Side-chain chemistry of a minibinder against a DUF5071 protein

The site on this DUF5071 domain-containing protein from Enterobacterales mixes acidic side chains, lysines and aromatic rings across helices and loops. A binder has to cover the greasy parts while giving the polar groups partners to replace the water they lose. Ours is an 86-residue minibinder that meets the site with two helices and the loop between them. All structures and binding effects here are computed, not measured.

Target sequence: MELLKKMCPEFDFGVLSPDLLSMIPKNKADTQAVQHAMRAGYPAVKPILPVLLSWLQDYNWPVAQELTPFLASIGTPLKEPVAAVLKTDDIIWKYWVLSLLVNTPDLKLATALEEELNALCRRNLQFSASLDEDQQSVNREVETLLAKLGQP

Starting binder: PPLSPAGLAAAMESLIRALAELRQEFRRIANRLREEQRRENGEDTRAFDGRPYRLSGPLAGFEAINDAIDDAHDKVVFEYIRRAAQ

The predicted pose of the binder on its target:
């Protein structure tokens, strides 16, 4: 339980009906579960959004590819679970969530996350001399988003 | 003798933690190798277009190892979730 809260901090196991459980992918190829989630839609999937977001940890996964357009369509209700992702130490997960769900043409979720993006930018300045290419990719995405929002 | 319910849960949590750490490191390595192989094939990786890529040739074996780690992690995590929902 404690480890899953670390991976999916907003996840509440107490709301898992059999129907909701069927919408959680069992593995990276379980696209049937994704299709169940998409048919139910938002707000039905709200209790499992943190778990669904965890499947964007690698966009090479078939479930990540199918989930992305569905999750992107939800918009600003993603604020809280996405903010939780941005607080983790999983650099690749942060990159995919920022790139696929936050950096959208209408910038609605980015606008809702402006405080979180500013906080992440301040932390990233402490690592600006880093040679870690993954961290630099996250830094560039945050800077791009803040520039789009009119931040210096 | 069988583990108690609390002992089983603790063992599963410990295993999930170890697998998650290993999976995270292999994901970082895989992404690095995929970027390098794309670069060797003449693709511009600076745009990082988000398209899926699987290692090929001499590095295809690394994808198989990564798949096995993902499978182990996913099975334990889902079984833990399933037991917690009951």
């Amino acid at each position: 339980m404690e480890l899953l809260k670390k991976m999916c901090p907003e996840f509440d196991f107490g709301v898992l009906s059999p129907d909701l459980l069927s919408m959680i992918p069992k593995n990276k190829a379980d696209t049937q579960a994704v299709q169940h989630a998409m048919r139910a839609g938002y707000p039905a999937v709200k209790p499992i959004l943190p778990v669904l977001l965890s499947w964007l940890q690698d966009y090479n996964w078939p479930v990540a590819q199918e989930l992305t357009p569905f999750l992107a369509s939800i918009g600003t209700p993603l604020k809280e679970p996405v903010a939780a992702v941005l607080k983790t130490d999983d650099i690749i997960w942060k990159y995919w969530v920022l790139s696929l769900l936050v950096n959208t043409p209408d910038l609605k979720l980015a606008t809702a996350l402006e405080e979180e993006l500013n906080a992440l930018c301040r932390r990233n300045l402490q690592f600006s001399a880093s040679l870690d290419e993954d961290q630099q990719s996250v830094n560039r995405e945050v800077e791009t988003l803040l520039a789009k929002l009119g931040q210096p | 003798p069988p583990l108690s319910p609390a002992g089983l849960a603790a063992a599963m949590e410990s295993l999930i933690r170890a697998l998650a750490e290993l999976r995270q490191e292999f994901r970082r390595i895989a992404n690095r190798l995929r970027e390098e192989q794309r670069r060797e094939n003449g693709e511009d990786t600076r745009a990082f277009d988000g398209r899926p890529y699987r290692l090929s040739g001499p590095l295809a074996g690394f994808e198989a190892i990564n798949d096995a780690i993902d499978d182990a992690h996913d099975k334990v995590v889902f079984e833990y979730i399933r037991r917690a929902a009951q």

The first design pairs Arg17→Glu in helix 1 with Phe78→Tyr in helix 2, and its predicted affinity falls below that of the start. Arg17 originally rests against target Leu3, and Phe78 against target Leu21, Ile24 and Lys26. Either a carboxylate or a hydroxyl could be unwelcome beside those aliphatic groups, but the variant cannot be placed reliably and the edits cannot be separated.

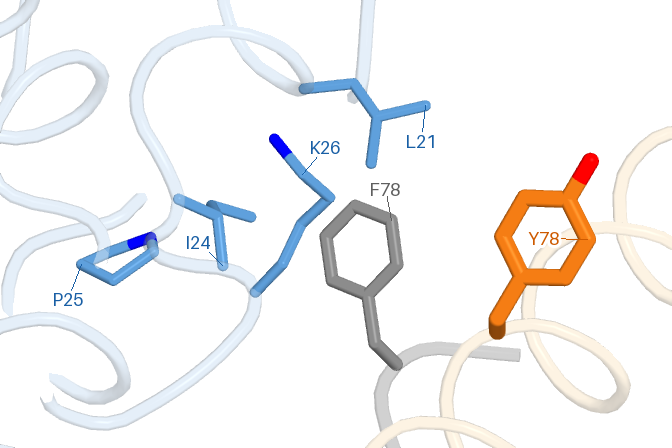
Phe78→Tyr laid onto the starting pose, with the old side chain gray, the new one orange, and target Leu21, Ile24, Pro25 and Lys26 blue. Throughout, dashed lines are the polar contacts of just the one model drawn; the text goes by what most predictions agree on, which may be fewer bonds.

Arg32→Met, in helix 1, lowers predicted affinity. The arginine forms salt bridges with target Glu133 and Asp134. Methionine offers length without charge, which may be why no convincing complex emerges.

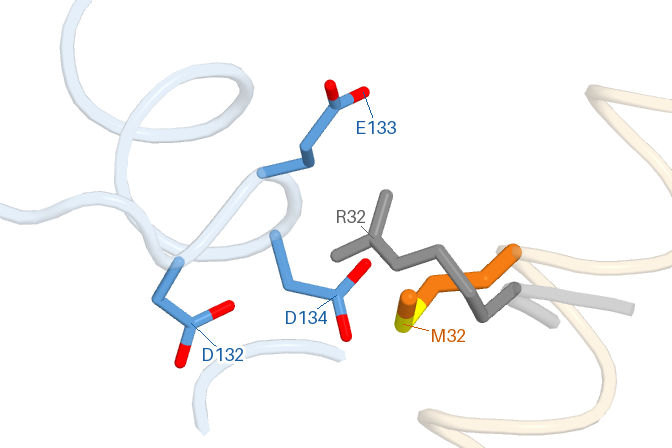
Arg32→Met beside target Asp132, Glu133 and Asp134.

With Asp74→Asn in helix 2, the design is modelled as a weaker binder, so the start remains the current lead. Asp74 touches target Asn27 and Trp55 and hydrogen bonds to the backbone of target Lys28. A neutral amide may accept that bond less well, though the variant's position is uncertain.

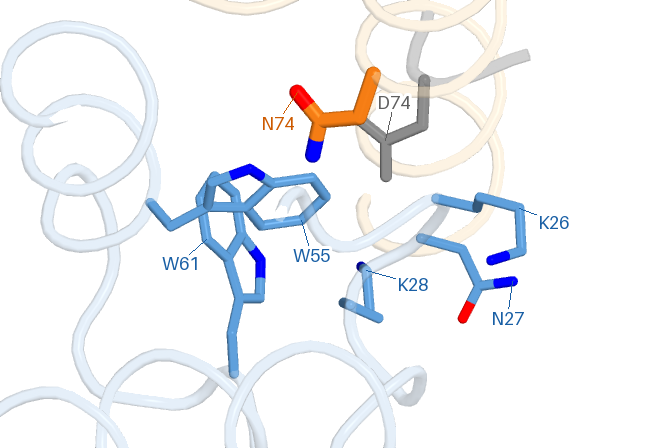
Asp74→Asn near target Asn27, Lys28 and Trp55.

For Glu35→Arg in helix 1, computed binding is greatly enhanced. The glutamate sits near a like charge, target Glu133. Arginine instead lies along target Glu133 and Asp134, forms a salt bridge with the latter, and hydrogen bonds to the target's Glu133 backbone and Ser137. Nearby, binder Arg39 gains a bridge to target Glu133 while binder Arg32 loses its bridge to target Asp134. Turning repulsion into attraction probably explains the gain, and this becomes the current lead.

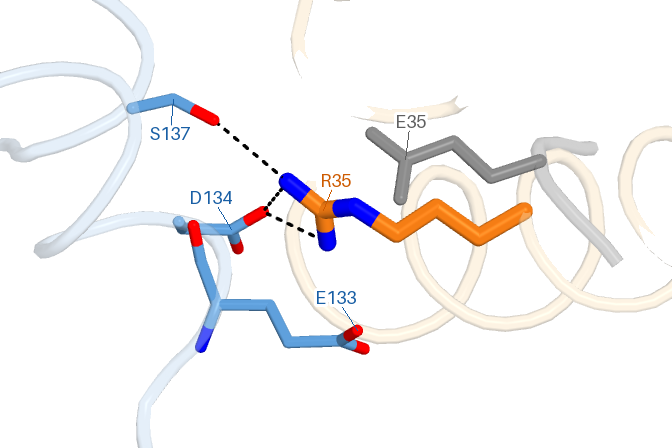
Glu35→Arg with target Glu133, Asp134 and Ser137.

With Arg28→Trp in helix 1 and Tyr80→Ile in helix 2, predicted affinity goes down. Tryptophan keeps contact with target Ile92 and hydrogen bonds to target Asp90, but gives up salt bridges to target Asp132 and Asp134. Position 80 trades a glancing contact with target Glu2 for packing against Leu4. I suspect the lost bridges, although neither edit is tested alone.

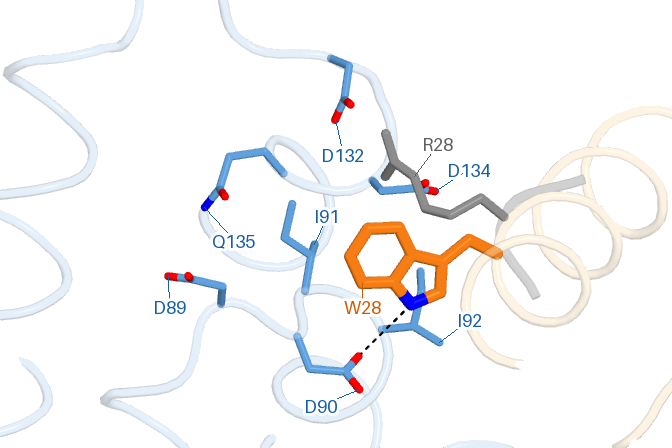
Arg28→Trp among target Asp90, Ile92, Asp132 and Asp134.

Asp49→Ser, in the loop, is expected to bind less well than the current lead. The backbone hydrogen bond from position 49 to target Asn60 disappears, and serine only grazes target Trp96. Binder Arg46 and Phe48 also lose contacts, suggesting that the aspartate helps set the loop's shape.

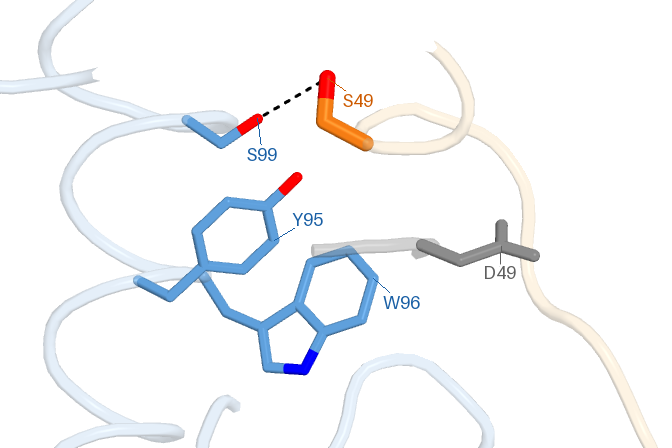
Asp49→Ser near target Tyr95, Trp96 and Ser99, with the old binder laid onto the new pose.

Combining Arg27→Gly and Arg35→Phe in helix 1 decreases predicted affinity sharply, leaving no dependable binding geometry. In the current lead, Arg27 pairs with target Asp90 and hydrogen bonds to the backbone of target Gln57, while Arg35 pairs with target Asp134. Both charges go at once, and glycine may also loosen the helix.

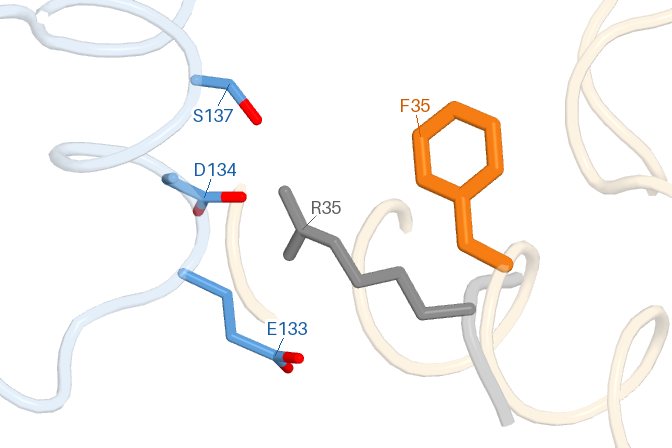
Arg35→Phe overlaid on the earlier pose beside target Glu133, Asp134 and Ser137.

Arg23→Phe in helix 1, together with Gly50→Glu in the loop, lowers modelled affinity a great deal. Arg23 normally leans on target Trp61, and the Gly50 backbone hydrogen bonds to target Gln65. The pair makes the binder more negative, but without a trustworthy complex the cause stays open.

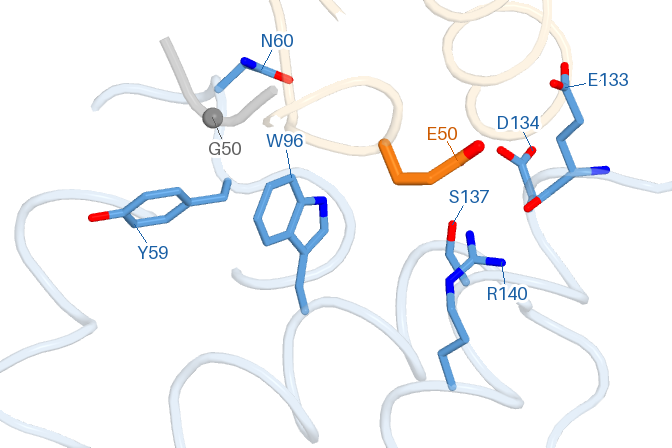
Gly50→Glu overlaid on the earlier pose near target Tyr59, Asn60 and Trp96.

The design carrying Arg28→Glu and Arg35→Glu is predicted to be a far weaker binder, with no settled placement. Both arginines bridge to target Asp134, and Arg28 also reaches target Asp132. Carboxylates here would presumably be repelled by that acidic stretch.

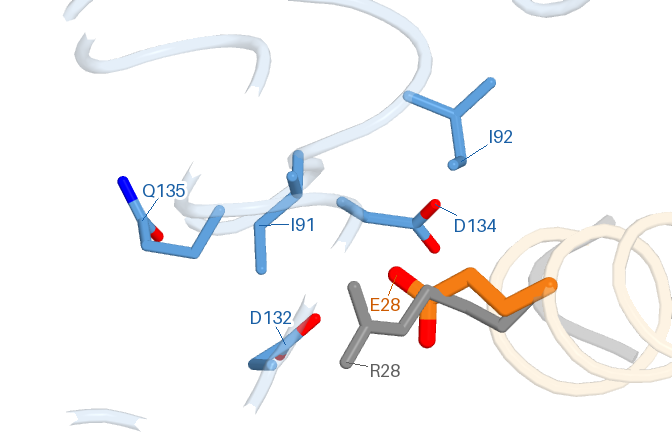
Arg28→Glu overlaid on the earlier pose by target Ile92, Asp132 and Asp134.

For Phe48→Pro in the loop, computed binding is diminished. Proline keeps the backbone hydrogen bond to target Tyr95 and still touches that ring and target Trp96. It cannot reach target Ile92, Asp134 and Ser137 as phenylalanine does, and its neighbours lose backbone bonds, so both size and loop shape may matter.

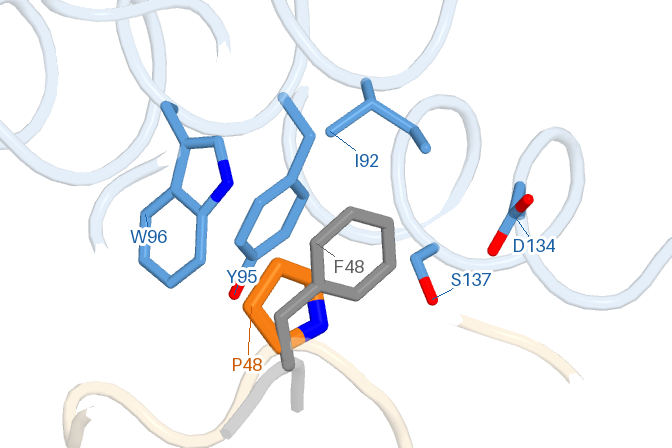
Phe48→Pro against target Ile92, Tyr95, Trp96, Asp134 and Ser137.

With Asp67→Glu and Phe78→Gln, both in helix 2, predicted affinity goes up. Position 67 keeps its salt bridge to target Lys28, while position 78 retains target Lys26 and lets go of Ile24. These local contacts do not explain the gain, though binder Gln24 and Arg27 add hydrogen bonds to target Asp89 and Gln57, respectively. Both edits pass into the current lead.

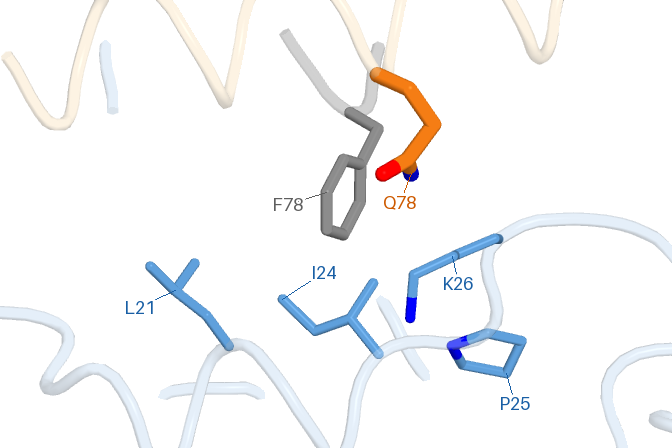
Phe78→Gln beside target Leu21, Ile24, Pro25 and Lys26.

Asn31→Met, in helix 1, is expected to bind much less well than the current lead. Asparagine touches target Ile92 and hydrogen bonds to target Asp134. Methionine adds packing against target Tyr95 and Trp96 but loses that bond, apparently a poor exchange beside a carboxylate.

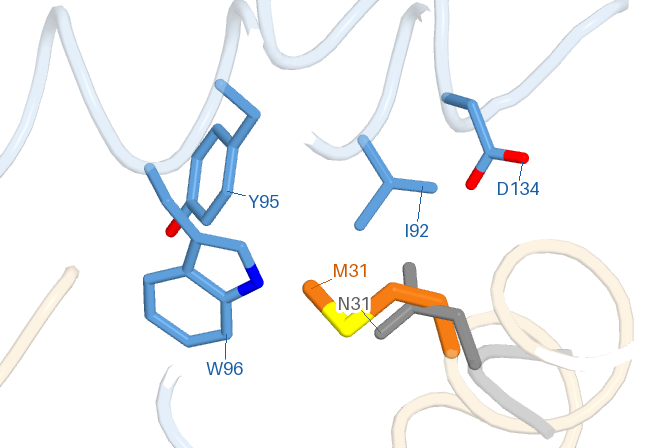
Asn31→Met among target Ile92, Tyr95, Trp96 and Asp134.

The Arg27→Met variant's predicted affinity decreases steeply, and its docking is unresolved. Methionine suits a helix but cannot reproduce arginine's salt bridge to target Asp90 or its hydrogen bonds to target Gln57. That points to the guanidinium group as the important feature.

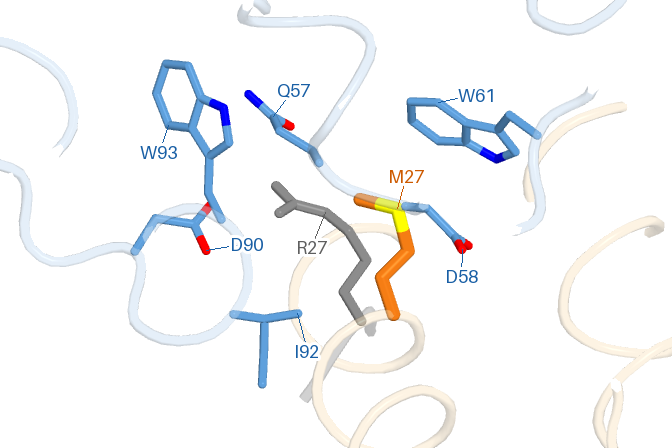
Arg27→Met near target Gln57, Asp58, Trp61 and Asp90.

Arg46→Met, in the loop, lowers computed affinity severely and yields no credible pose. Arg46 lies against target Arg140 and bonds through its backbone to target Ser137. Methionine could in principle do both, so the contacts leave this loss unexplained.

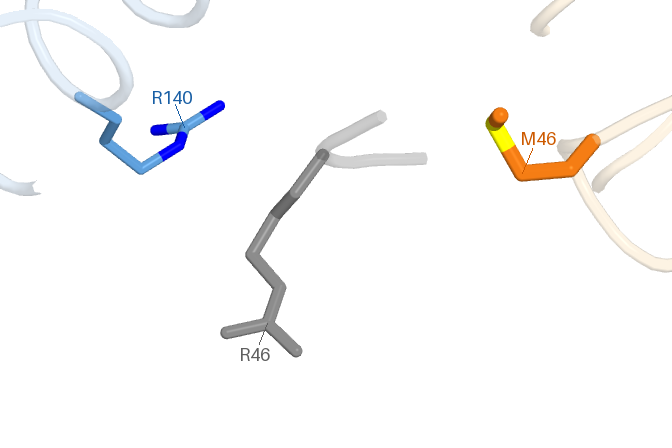
Arg46→Met overlaid on the earlier pose next to target Arg140.

Asn31→Arg makes the current lead a far weaker binder in the model. The hydrogen bond to target Asp134 becomes a salt bridge, but binder Arg28 loses its own bridge to that residue, so the arginines may compete. Taken with methionine, this suggests that position 31 has little room for a long side chain.

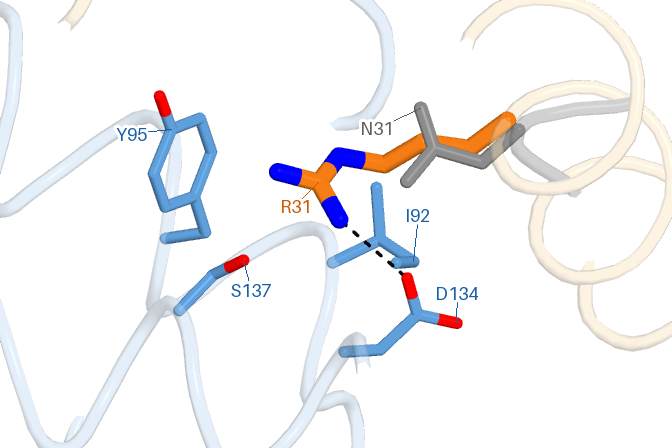
Asn31→Arg with target Ile92, Tyr95, Asp134 and Ser137.

For Gly50→Arg in the loop, predicted binding is enhanced. Glycine offers backbone hydrogen bonds to target Asn60 and Gln65. Arginine gives these up, lies against target Tyr59 and Trp96, and hydrogen bonds to both the backbone and side chain of target Ser99. Binder Tyr53 meanwhile engages target Asn60. A long side chain with a polar tip seems to suit this aromatic surface, and the edit is kept.

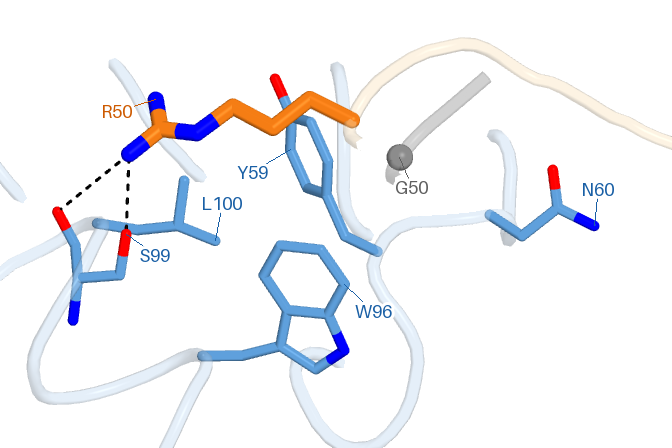
Gly50→Arg among target Tyr59, Asn60, Trp96 and Ser99.

The best design overall carries Glu35→Arg, Gly50→Arg, Asp67→Glu and Phe78→Gln. Its complex is modelled with confidence, and it is predicted to bind far better than the start.

Final binder: PPLSPAGLAAAMESLIRALAELRQEFRRIANRLRREQRRENGEDTRAFDRRPYRLSGPLAGFEAINEAIDDAHDKVVQEYIRRAAQ

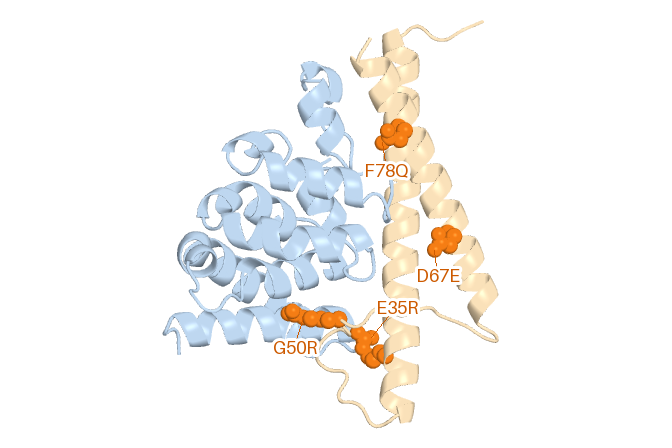
The final complex, with the target pale blue, the binder pale orange and side chains that differ from the start as orange spheres.

The predictions favor a positively charged face on binder helix 1, with Arg27 meeting target Asp90, and arginines at 28, 35 and 39 facing target Asp132 to Asp134. Arg32 matters too, at least in the starting design. Among them, binder position 31 does best as a short, neutral hydrogen bond donor. In the binder's loop, they favor keeping Arg46 and Asp49, a broad aromatic ring at 48 against target Tyr95 and Trp96, and arginine at 50 reaching target Ser99. On helix 2, they favor acids at 67, 70 and 74 around target Asn27 and Lys28, with Gln78 supported only alongside Glu67. They disfavor acids facing the target's acidic stretch, hydrophobic replacements for bridging arginines, and long side chains at 31, even one with a complementary charge.